A binder at this site on a predicted amidophosphoribosyltransferase faces a mixed surface: nonpolar proline, valine and isoleucine side chains lie among charged arginines and loop backbone, whose polar groups are costly to bury without a partner. The binder is a nanobody, and all structures and outcomes here are computed, not measured.

Target sequence: MPPFSPPVARSLPAVPPVLAGWLADAASLLLPVSCAGCGAPDHVVCPACRVELAPRLATVRAAPVPVPVVVALEYGGAVARVLSAVKEHGRTDALRLLAPAMRAALSRTPAGRGPTDVAIVTMPSARAAVRRRGYRPVDLLVQSAGHRVRRPAGLVLIRAIADQAGLSAAERHTNLRGAMRASETLRGRRVLLVDDVLTTGSTLAEGCRAVSERGGIVVGATCLARTAKRKEIEGK

Starting nanobody: QVQLVESGGGLVQAGGSLRLSCAASGSTEYGYYMGWYRQAPGKQRELVAAIFRGGFKTYADSVKGRFTLSRDNAKNTVYLQMNSLKPEDTAVYYCNVLTNLEYWGQGTQVTVSS

Computed backbone of the complex, before any changes:
């Protein structure tokens, strides 16, 4: 006899809550999962893609960012595909495969000697993107790495941001200038900024400006990945 | 690698003035910021004032209008002019510099008597 059809996103209307829970669990076991990195069957992230997610920490100076930036991964290949799946296709199940790299990068933060804690402040997402997704990917990434995300948010967007695709580096800088406001609770605090991908650094630079204007002290930044285009500052 | 030399602390009566200086020595470029923190007995170290690479300055609310931060880039030195001093300004004042690493001075005592 063919098996009972697994439940889909729609719940069965008259099903008792206990039974609905069991049916949802069974449907999860029966539905195919594919690798968020390459589509390989029966993996959240397959072994080949997971190799590319292994952290390779570097500390970089990225103009126009006025603080050191710790990065864990090179953006491209499986890293880019997994992160896109999280951000655009709801694959938040793959966050646990990114968490080790984010945790490693966050653990390198200078905590400062003596009595001062560091507040972790995530870069804000556009409101439209949050409405579409139902979550903030950078916040979830930090949480999956074992850190709390501030409530209320340490940084917010205070104006709509034009799509940065197709903009030059100069246009991106102008587009972001003054776009953020830092929370009053950051006054006198030491701040670590966190984002998912370091590209031009314009977003982090605006975050630094906003925090500094509020009287906070940005002591560094952490990104999960960086683009391959950015020149590294060689030693000395 | 970087050494910070603080000077200018001491004992002063309430309403008086002091000028702190912090010279950064060693083979390093000017970093992200230079500034001052302070720590009173039994309290946590707190920001007093900082100047960033771009010239932006920030002050703790408790010192605004009384303290003035300035920088001499040629000497890689930051100065804190402290006017209208109050007993609650009594603390050890630490120079702080952020480059790729964070550096702290050994501290200089400021004591403001009533």
């Amino acid at each position: 006899m063919p098996p009972f059809s697994p439940p889909v996103a729609r719940s069965l209307p008259a099903v008792p809550p206990v039974l609905a829970g069991w049916l949802a669990d069974a449907a999860s076991l029966l539905l195919p999962v594919s690798c968020a990195g390459c589509g390989a069957p029966d993996h959240v992230v397959c072994p080949a893609c997971r190799v590319e997610l292994a952290p390779r920490l570097a500390t970089v100076r990225a103009a126009p960012v006025p603080v050191p930036v710790v990065v864990a991964l090179e953006y491209g290949g499986a890293v880019a595909r997994v992160l896109s799946a999280v951000k655009e296709h709801g694959r938040t199940d793959a966050l646990r495969l990114l968490a080790p790299a984010m945790r490693a990068a966050l653990s390198r933060t200078p905590a400062g000697r003596g009595p001062t804690d560091v507040a972790i402040v995530t870069m804000p997402s556009a409101r439209a993107a949050v409405r579409r997704r139902g979550y903030r990917p950078v916040d979830l990434l930090v949480q999956s790495a074992g850190h709390r995300v501030r409530r209320p948010a340490g940084l917010v967007l205070i104006r709509a941001i034009a799509d940065q695709a197709g903009l030059s580096a100069a246009e991106r800088h102008t587009n972001l200038r003054g776009a953020m406001r830092a929370s009053e609770t950051l006054r006198g605090r030491r701040v670590l900024l966190v984002d998912d991908v370091l590209t031009t650094g314009s977003t982090l630079a605006e975050g630094c400006r906003a925090v500094s204007e509020r009287g906070g002290i940005v002591v560094g930044a952490t990104c999960l990945a960086r683009t391959a285009k950015r020149k590294e500052i060689e030693g000395k | 690698q970087v050494q910070l030399v603080e000077s200018g602390g001491g004992l002063v009566q309430a309403g008086g003035s002091l000028r702190l200086s912090c010279a950064a020595s060693g083979s390093t470029e000017y970093g992200y910021y230079m500034g001052w923190y302070r720590q009173a007995p039994g309290k946590q170290r707190e920001l007093v004032a900082a100047i960033f690479r771009g010239g932006f300055k920030t002050y703790a609310d408790s010192v605004k209008g009384r303290f003035t931060l300035s920088r001499d880039n040629a000497k890689n030195t930051v100065y804190l002019q402290m006017n209208s001093l109050k007993p609650e300004d009594t603390a050890v004042y630490y120079c702080n510099v952020l480059t790729n690493l964070e550096y702290w001075g050994q501290g200089t005592q400021v004591t403001v008597s009533s």

Numbering is sequential along each chain. Each round makes substitutions in the parent, the best nanobody so far.

Round 1 changes glycine 31 to leucine in CDR1 and phenylalanine 56 to methionine in CDR2, and the variant ranks better, becoming the parent. The starting design has no reliable placement on the target. Now the flexible Met56 rests against target Ser212, while Leu31 makes no consistent contact. Neither substitution can be credited alone.

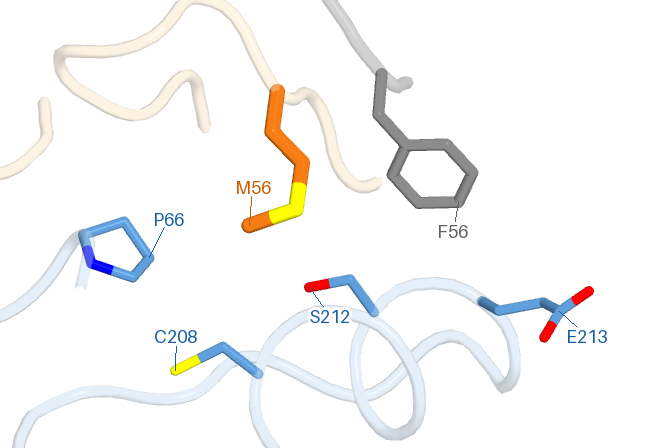
Phenylalanine 56 (old side chain, gray) to methionine (new, orange), with target Pro66, Cys208 and Ser212 in blue. Each close-up shows one of several predicted models, with close polar atoms joined by dashes; the description keeps to bonds found in a majority of the models.

Round 2 pairs tyrosine 32 to arginine in CDR1 with glutamate 102 to aspartate in CDR3 and ranks far worse. In the parent, Tyr32 lies against target Arg61, Val67 and Pro68, while Glu102 touches target Pro110 and Ala111 and forms a salt bridge with target Arg190. The variant cannot be placed reliably. Aspartate keeps the charge but may lack the reach for that bridge.

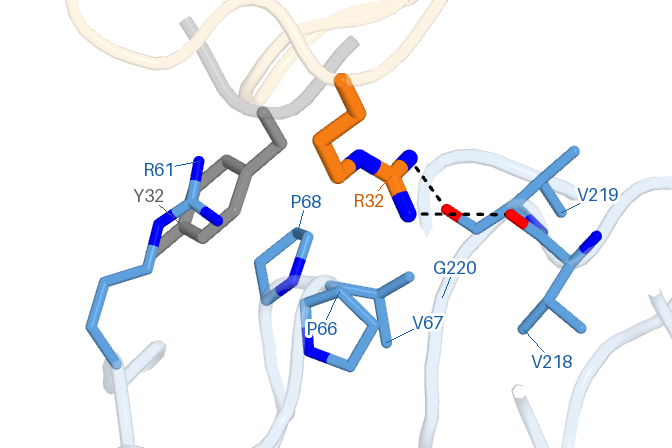
Tyrosine 32 to arginine, with target Arg61, Val67 and Pro68.

Round 3 combines tyrosine 32 to arginine with phenylalanine 52 to tyrosine in CDR2. It ranks better, and both are kept. Arg32 still touches target Arg61 and Pro68, although this brings two positive charges close. Like Phe52, Tyr52 meets target Pro66 and Val67; it loses target Ile217 but, with a hydroxyl available, hydrogen-bonds to the backbone of target Val218. Binder Thr58 also gains a bond to the backbone of target Ser212. Because Arg32 is tolerated here, Asp102 is the likelier liability in round 2.

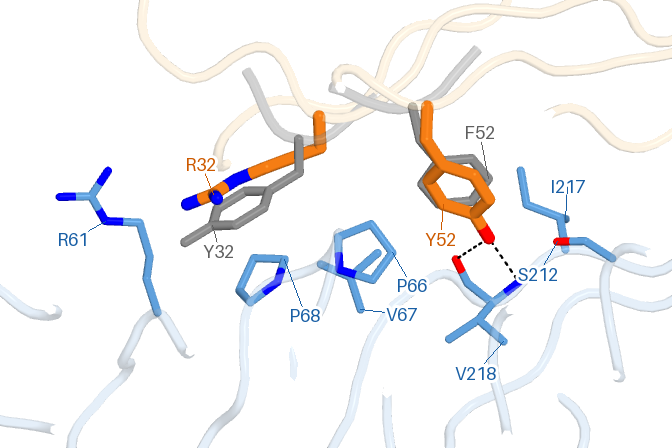
Phenylalanine 52 to tyrosine and tyrosine 32 to arginine, with target Arg61, Pro66 and Val218.

Round 4, tyrosine 52 to tryptophan with threonine 58 to leucine, ranks far worse. The modelled placement becomes uncertain. Both CDR2 hydroxyls are removed, probably sacrificing hydrogen bonds to the target backbone at Val218, Ser212 and Gly216.

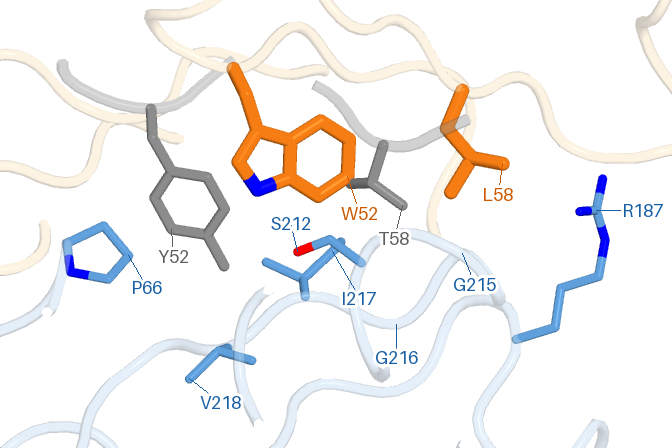
Tyrosine 52 to tryptophan and threonine 58 to leucine, with target Ser212, Gly216 and Val218.

In round 5, arginine 32 to methionine accompanies tyrosine 52 to tryptophan, and the pair ranks far worse. Methionine removes the positive charge beside target Arg61, yet no dependable complex emerges. Trp52, shared with round 4, may be too bulky for the space tyrosine fills, though it is not tested alone.

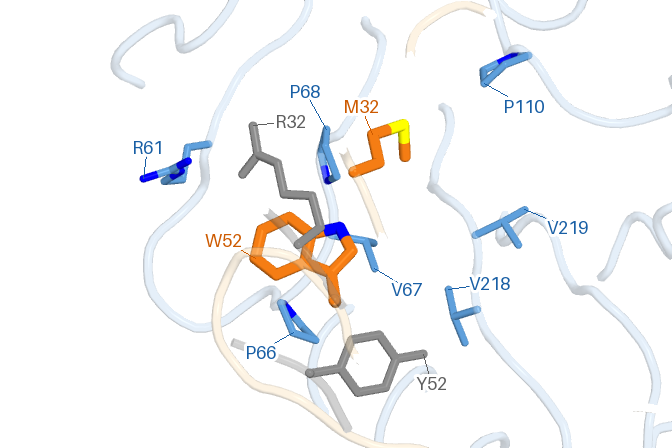
Tyrosine 52 to tryptophan and arginine 32 to methionine, with target Arg61, Pro68 and Val218.

Round 6 changes tyrosine 30 to asparagine in CDR1; the variant ranks far better and becomes the parent. Tyr30 has no consistent contact and Asn30 only grazes target Arg61, so direct contacts do not explain the gain. Nearby, binder Leu31 gains a backbone hydrogen bond to target Arg61. Binder Arg32 leaves that like charge, meets target Pro110 and hydrogen-bonds to the backbone of target Val219. The smaller residue plausibly lets the loop settle differently.

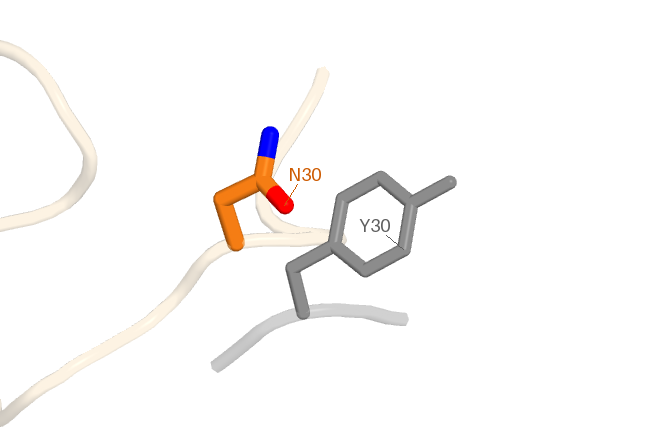
Tyrosine 30 to asparagine, with no target residue near enough to draw.

Round 7, asparagine 96 to tyrosine in CDR3, ranks far worse. Asn96 hydrogen-bonds to target Arg190, whereas the variant finds no convincing placement. A large ring probably cannot fit where the compact amide makes that bond.

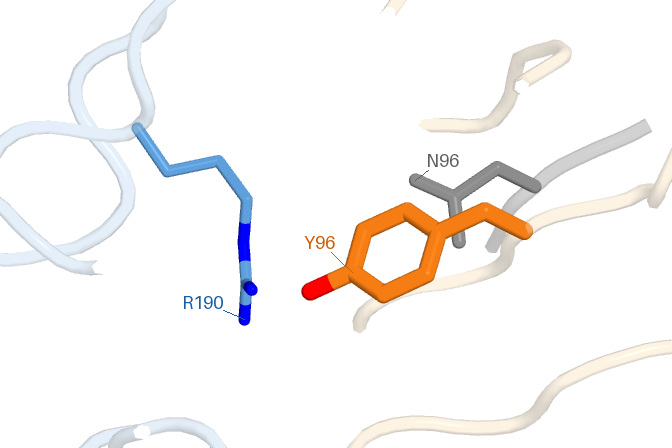
Asparagine 96 to tyrosine, with target Arg190.

With tyrosine 33 to methionine in CDR1 and asparagine 96 to serine, round 8 ranks worse. Met33 preserves tyrosine's contacts with target Ile217 and Val219, but Ser96, perhaps too short, loses the bond to target Arg190. The CDR1 hydrogen bonds gained in round 6 also disappear, and binder Arg32 again sits near target Arg61.

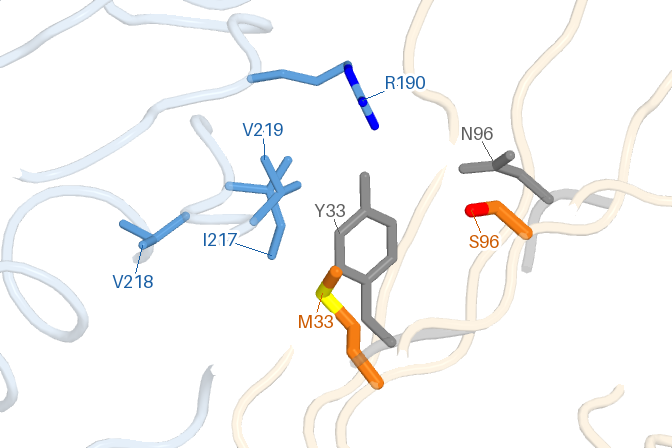
Tyrosine 33 to methionine and asparagine 96 to serine, with target Arg190, Ile217 and Val219.

Round 9 introduces arginine 32 to leucine and tyrosine 33 to phenylalanine, and ranks far worse. Phe33 still covers target Ile217 and Val219. Leu32 retains target Pro68 but loses both target Pro110 and the backbone bond to target Val219, and binder Leu31 loses its bond to target Arg61. These losses point toward position 32, although the missing hydroxyl at 33 may also matter.

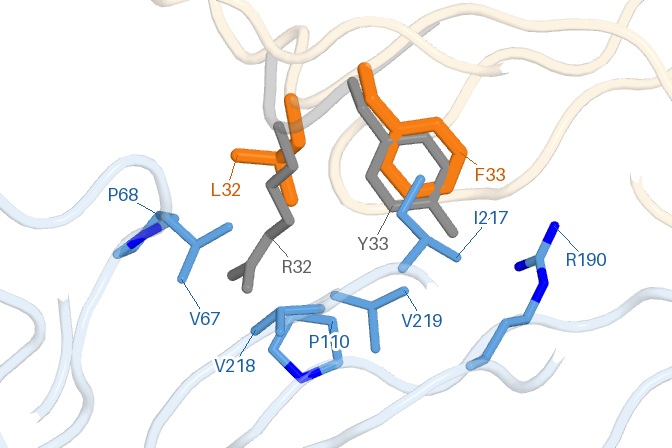
Arginine 32 to leucine and tyrosine 33 to phenylalanine, with target Pro68, Pro110 and Val219.

Tyrosine 33 to glutamate and tyrosine 52 to threonine, in round 10, together rank far worse. No reliable complex is predicted. Glutamate would set a charge against nonpolar target Ile217 and Val219. Threonine seems too short to replace Tyr52, which in this parent spans target Pro66, Val67, Ile217 and Val218 and hydrogen-bonds to target Ser212 and the Val218 backbone.

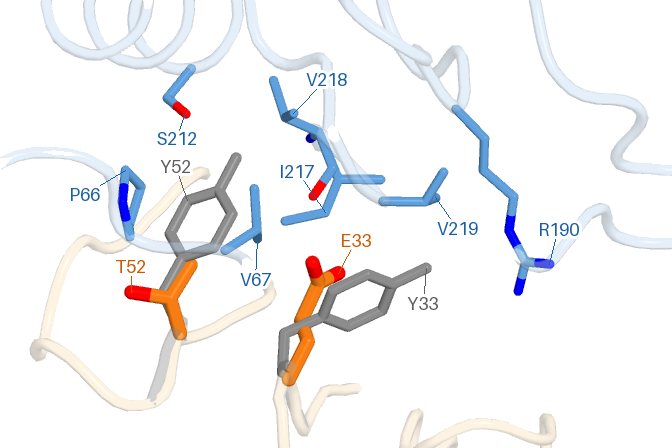
Tyrosine 52 to threonine and tyrosine 33 to glutamate, overlaid on the parent's pose, with target Pro66, Ile217 and Val219.

Round 11 joins tyrosine 33 to histidine with asparagine 100 to glycine in CDR3, and the result ranks far worse. His33 keeps target Ile217 but loses target Val219, and Gly100 gives up a glancing contact with target Pro110. These changes seem small for so large a drop; histidine's polarity or a looser CDR3 may contribute.

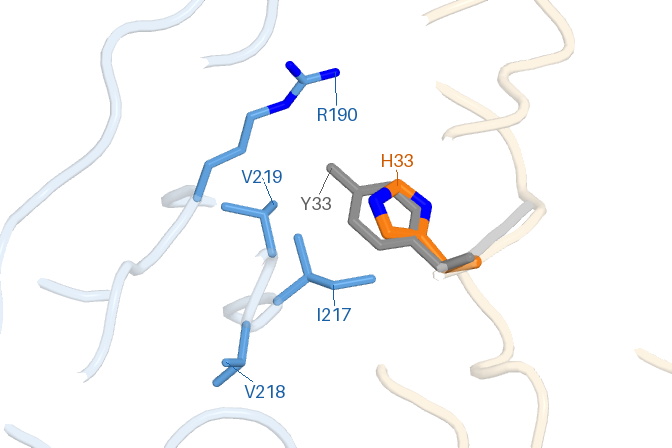
Tyrosine 33 to histidine, with target Ile217 and Val219.

In round 12, leucine 31 to aspartate with threonine 58 to leucine ranks far worse. The variant's placement is unresolved. Leu31 bonds to target Arg61 through its backbone, which aspartate could in principle also do. Thr58 fits against target Ser212, Gly216 and Ile217, bonding to the backbone of the first two. Leucine lacks its hydroxyl, a plausible cost here as in round 4.

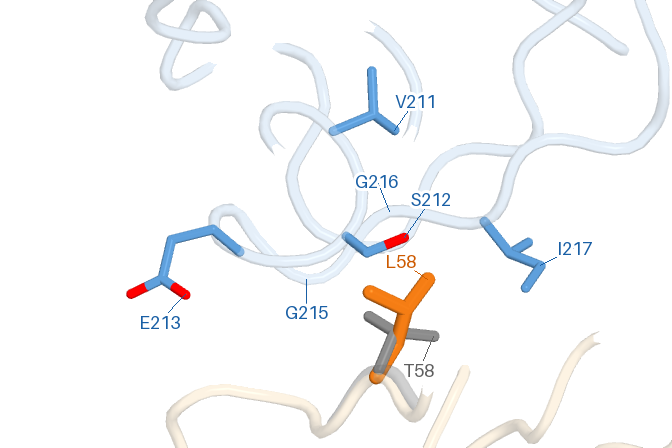
Threonine 58 to leucine, overlaid on the parent's pose, with target Ser212, Gly216 and Ile217.

Round 13 changes leucine 98 to glutamine in CDR3 and ranks far worse. Leu98 sits against target Val219, and the variant has no dependable placement. The side chains are similar in size, suggesting that a polar amide suits this nonpolar contact poorly.

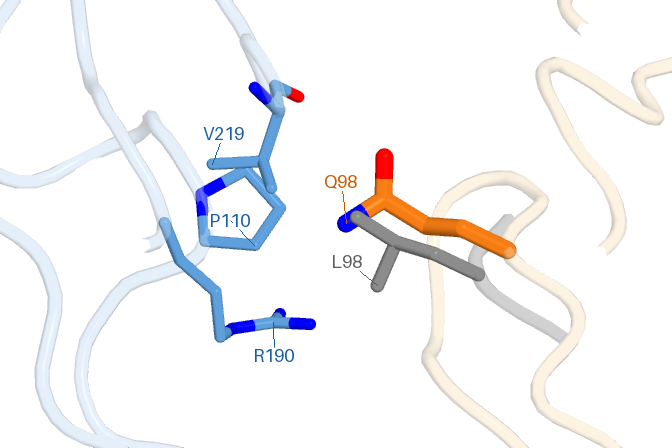
Leucine 98 to glutamine, with target Pro110, Arg190 and Val219.

Round 14, arginine 32 to tryptophan with alanine 50 to valine in CDR2, ranks about level with the parent, which is retained. Trp32 gives up target Pro110 and the backbone bond to target Val219 but spreads across target Arg61, Pro66, Val67 and Pro68. Val50, like alanine, touches target Ile217. Broader packing and a new bond from binder Asn30 to target Arg61 may offset the hydrogen bonds lost at binder positions 31, 32 and 52.

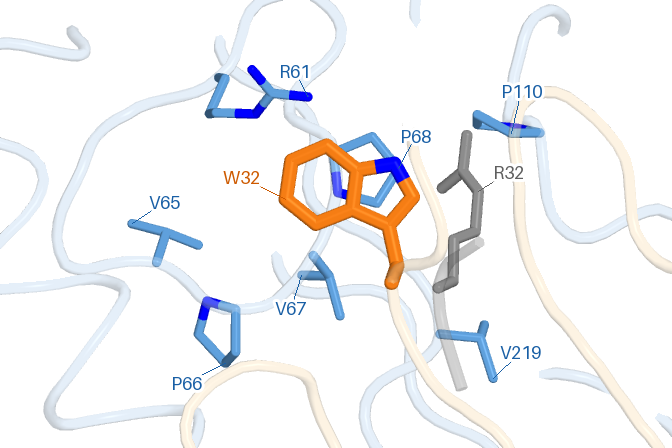
Arginine 32 to tryptophan, with target Arg61, Pro66, Val67 and Pro68.

Round 15 combines tyrosine 52 to threonine with threonine 58 to asparagine and ranks far worse. The complex becomes uncertain. Both replacements can form hydrogen bonds, but probably lack the geometry to reproduce those to target Ser212, Gly216 and Val218, and the ring's packing is gone.

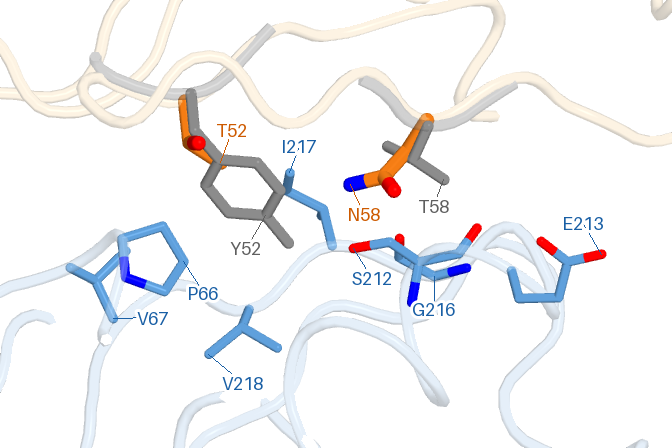
Threonine 58 to asparagine and tyrosine 52 to threonine, overlaid on the parent's pose, with target Ser212, Gly216 and Val218.

With leucine 31 to tryptophan and leucine 98 to phenylalanine, round 16 ranks far worse. No trustworthy placement results. The larger rings may disturb the backbone bond from binder position 31 to target Arg61, or crowd target Val219 where Leu98 fits; the effects cannot be separated.

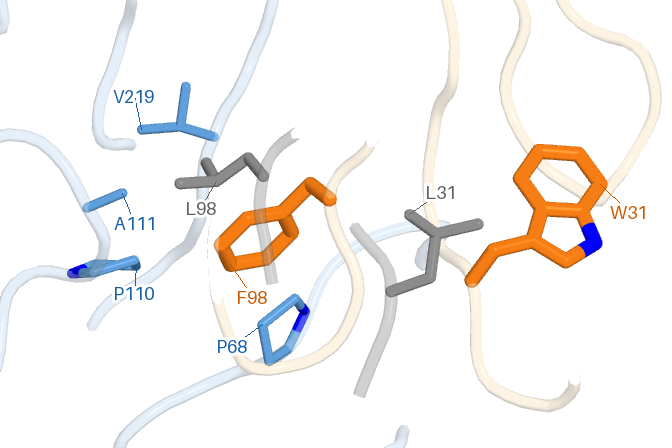
Leucine 98 to phenylalanine and leucine 31 to tryptophan, with target Pro68, Pro110 and Val219.

The best design overall comes from round 6. It carries Asn30, Leu31, Arg32, Tyr52 and Met56, ranks far better than the start, and has a confidently predicted interface.

Final nanobody: QVQLVESGGGLVQAGGSLRLSCAASGSTENLRYMGWYRQAPGKQRELVAAIYRGGMKTYADSVKGRFTLSRDNAKNTVYLQMNSLKPEDTAVYYCNVLTNLEYWGQGTQVTVSS

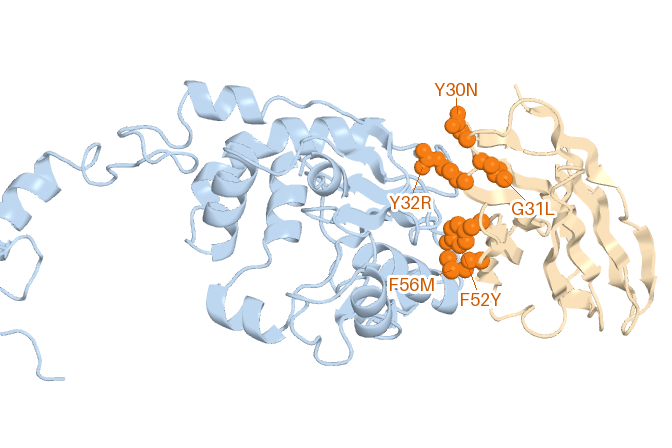
The final complex, with the target pale blue, the nanobody pale orange and side chains that differ from the start as orange spheres.

The predictions favor a nonpolar center bordered by hydrogen bonds. Binder Tyr33, Leu47, Ala50 and Leu98 cover the patch formed by target Ile217 and Val219, while Met56 lies against target Pro66, Cys208 and Arg209. A hydroxyl-bearing ring at binder position 52 and a compact hydroxyl side chain at 58 combine packing with bonds to the target backbone. Binder Tyr37, Asn96 and Glu102 give target Arg190 polar partners, and framework Asp61 and Lys64 engage target Arg187 and the Glu213 backbone, respectively. In CDR1, asparagine is favored over tyrosine at 30, and position 32 accommodates arginine or, alongside Val50, tryptophan.

The predictions disfavor tyrosine at binder position 96 and glutamine at 98. Less certainly, because the evidence comes from paired substitutions, they argue against replacing Tyr33, Tyr52 or Thr58, shortening Asn96 or Glu102, or putting large rings at 31 and 98.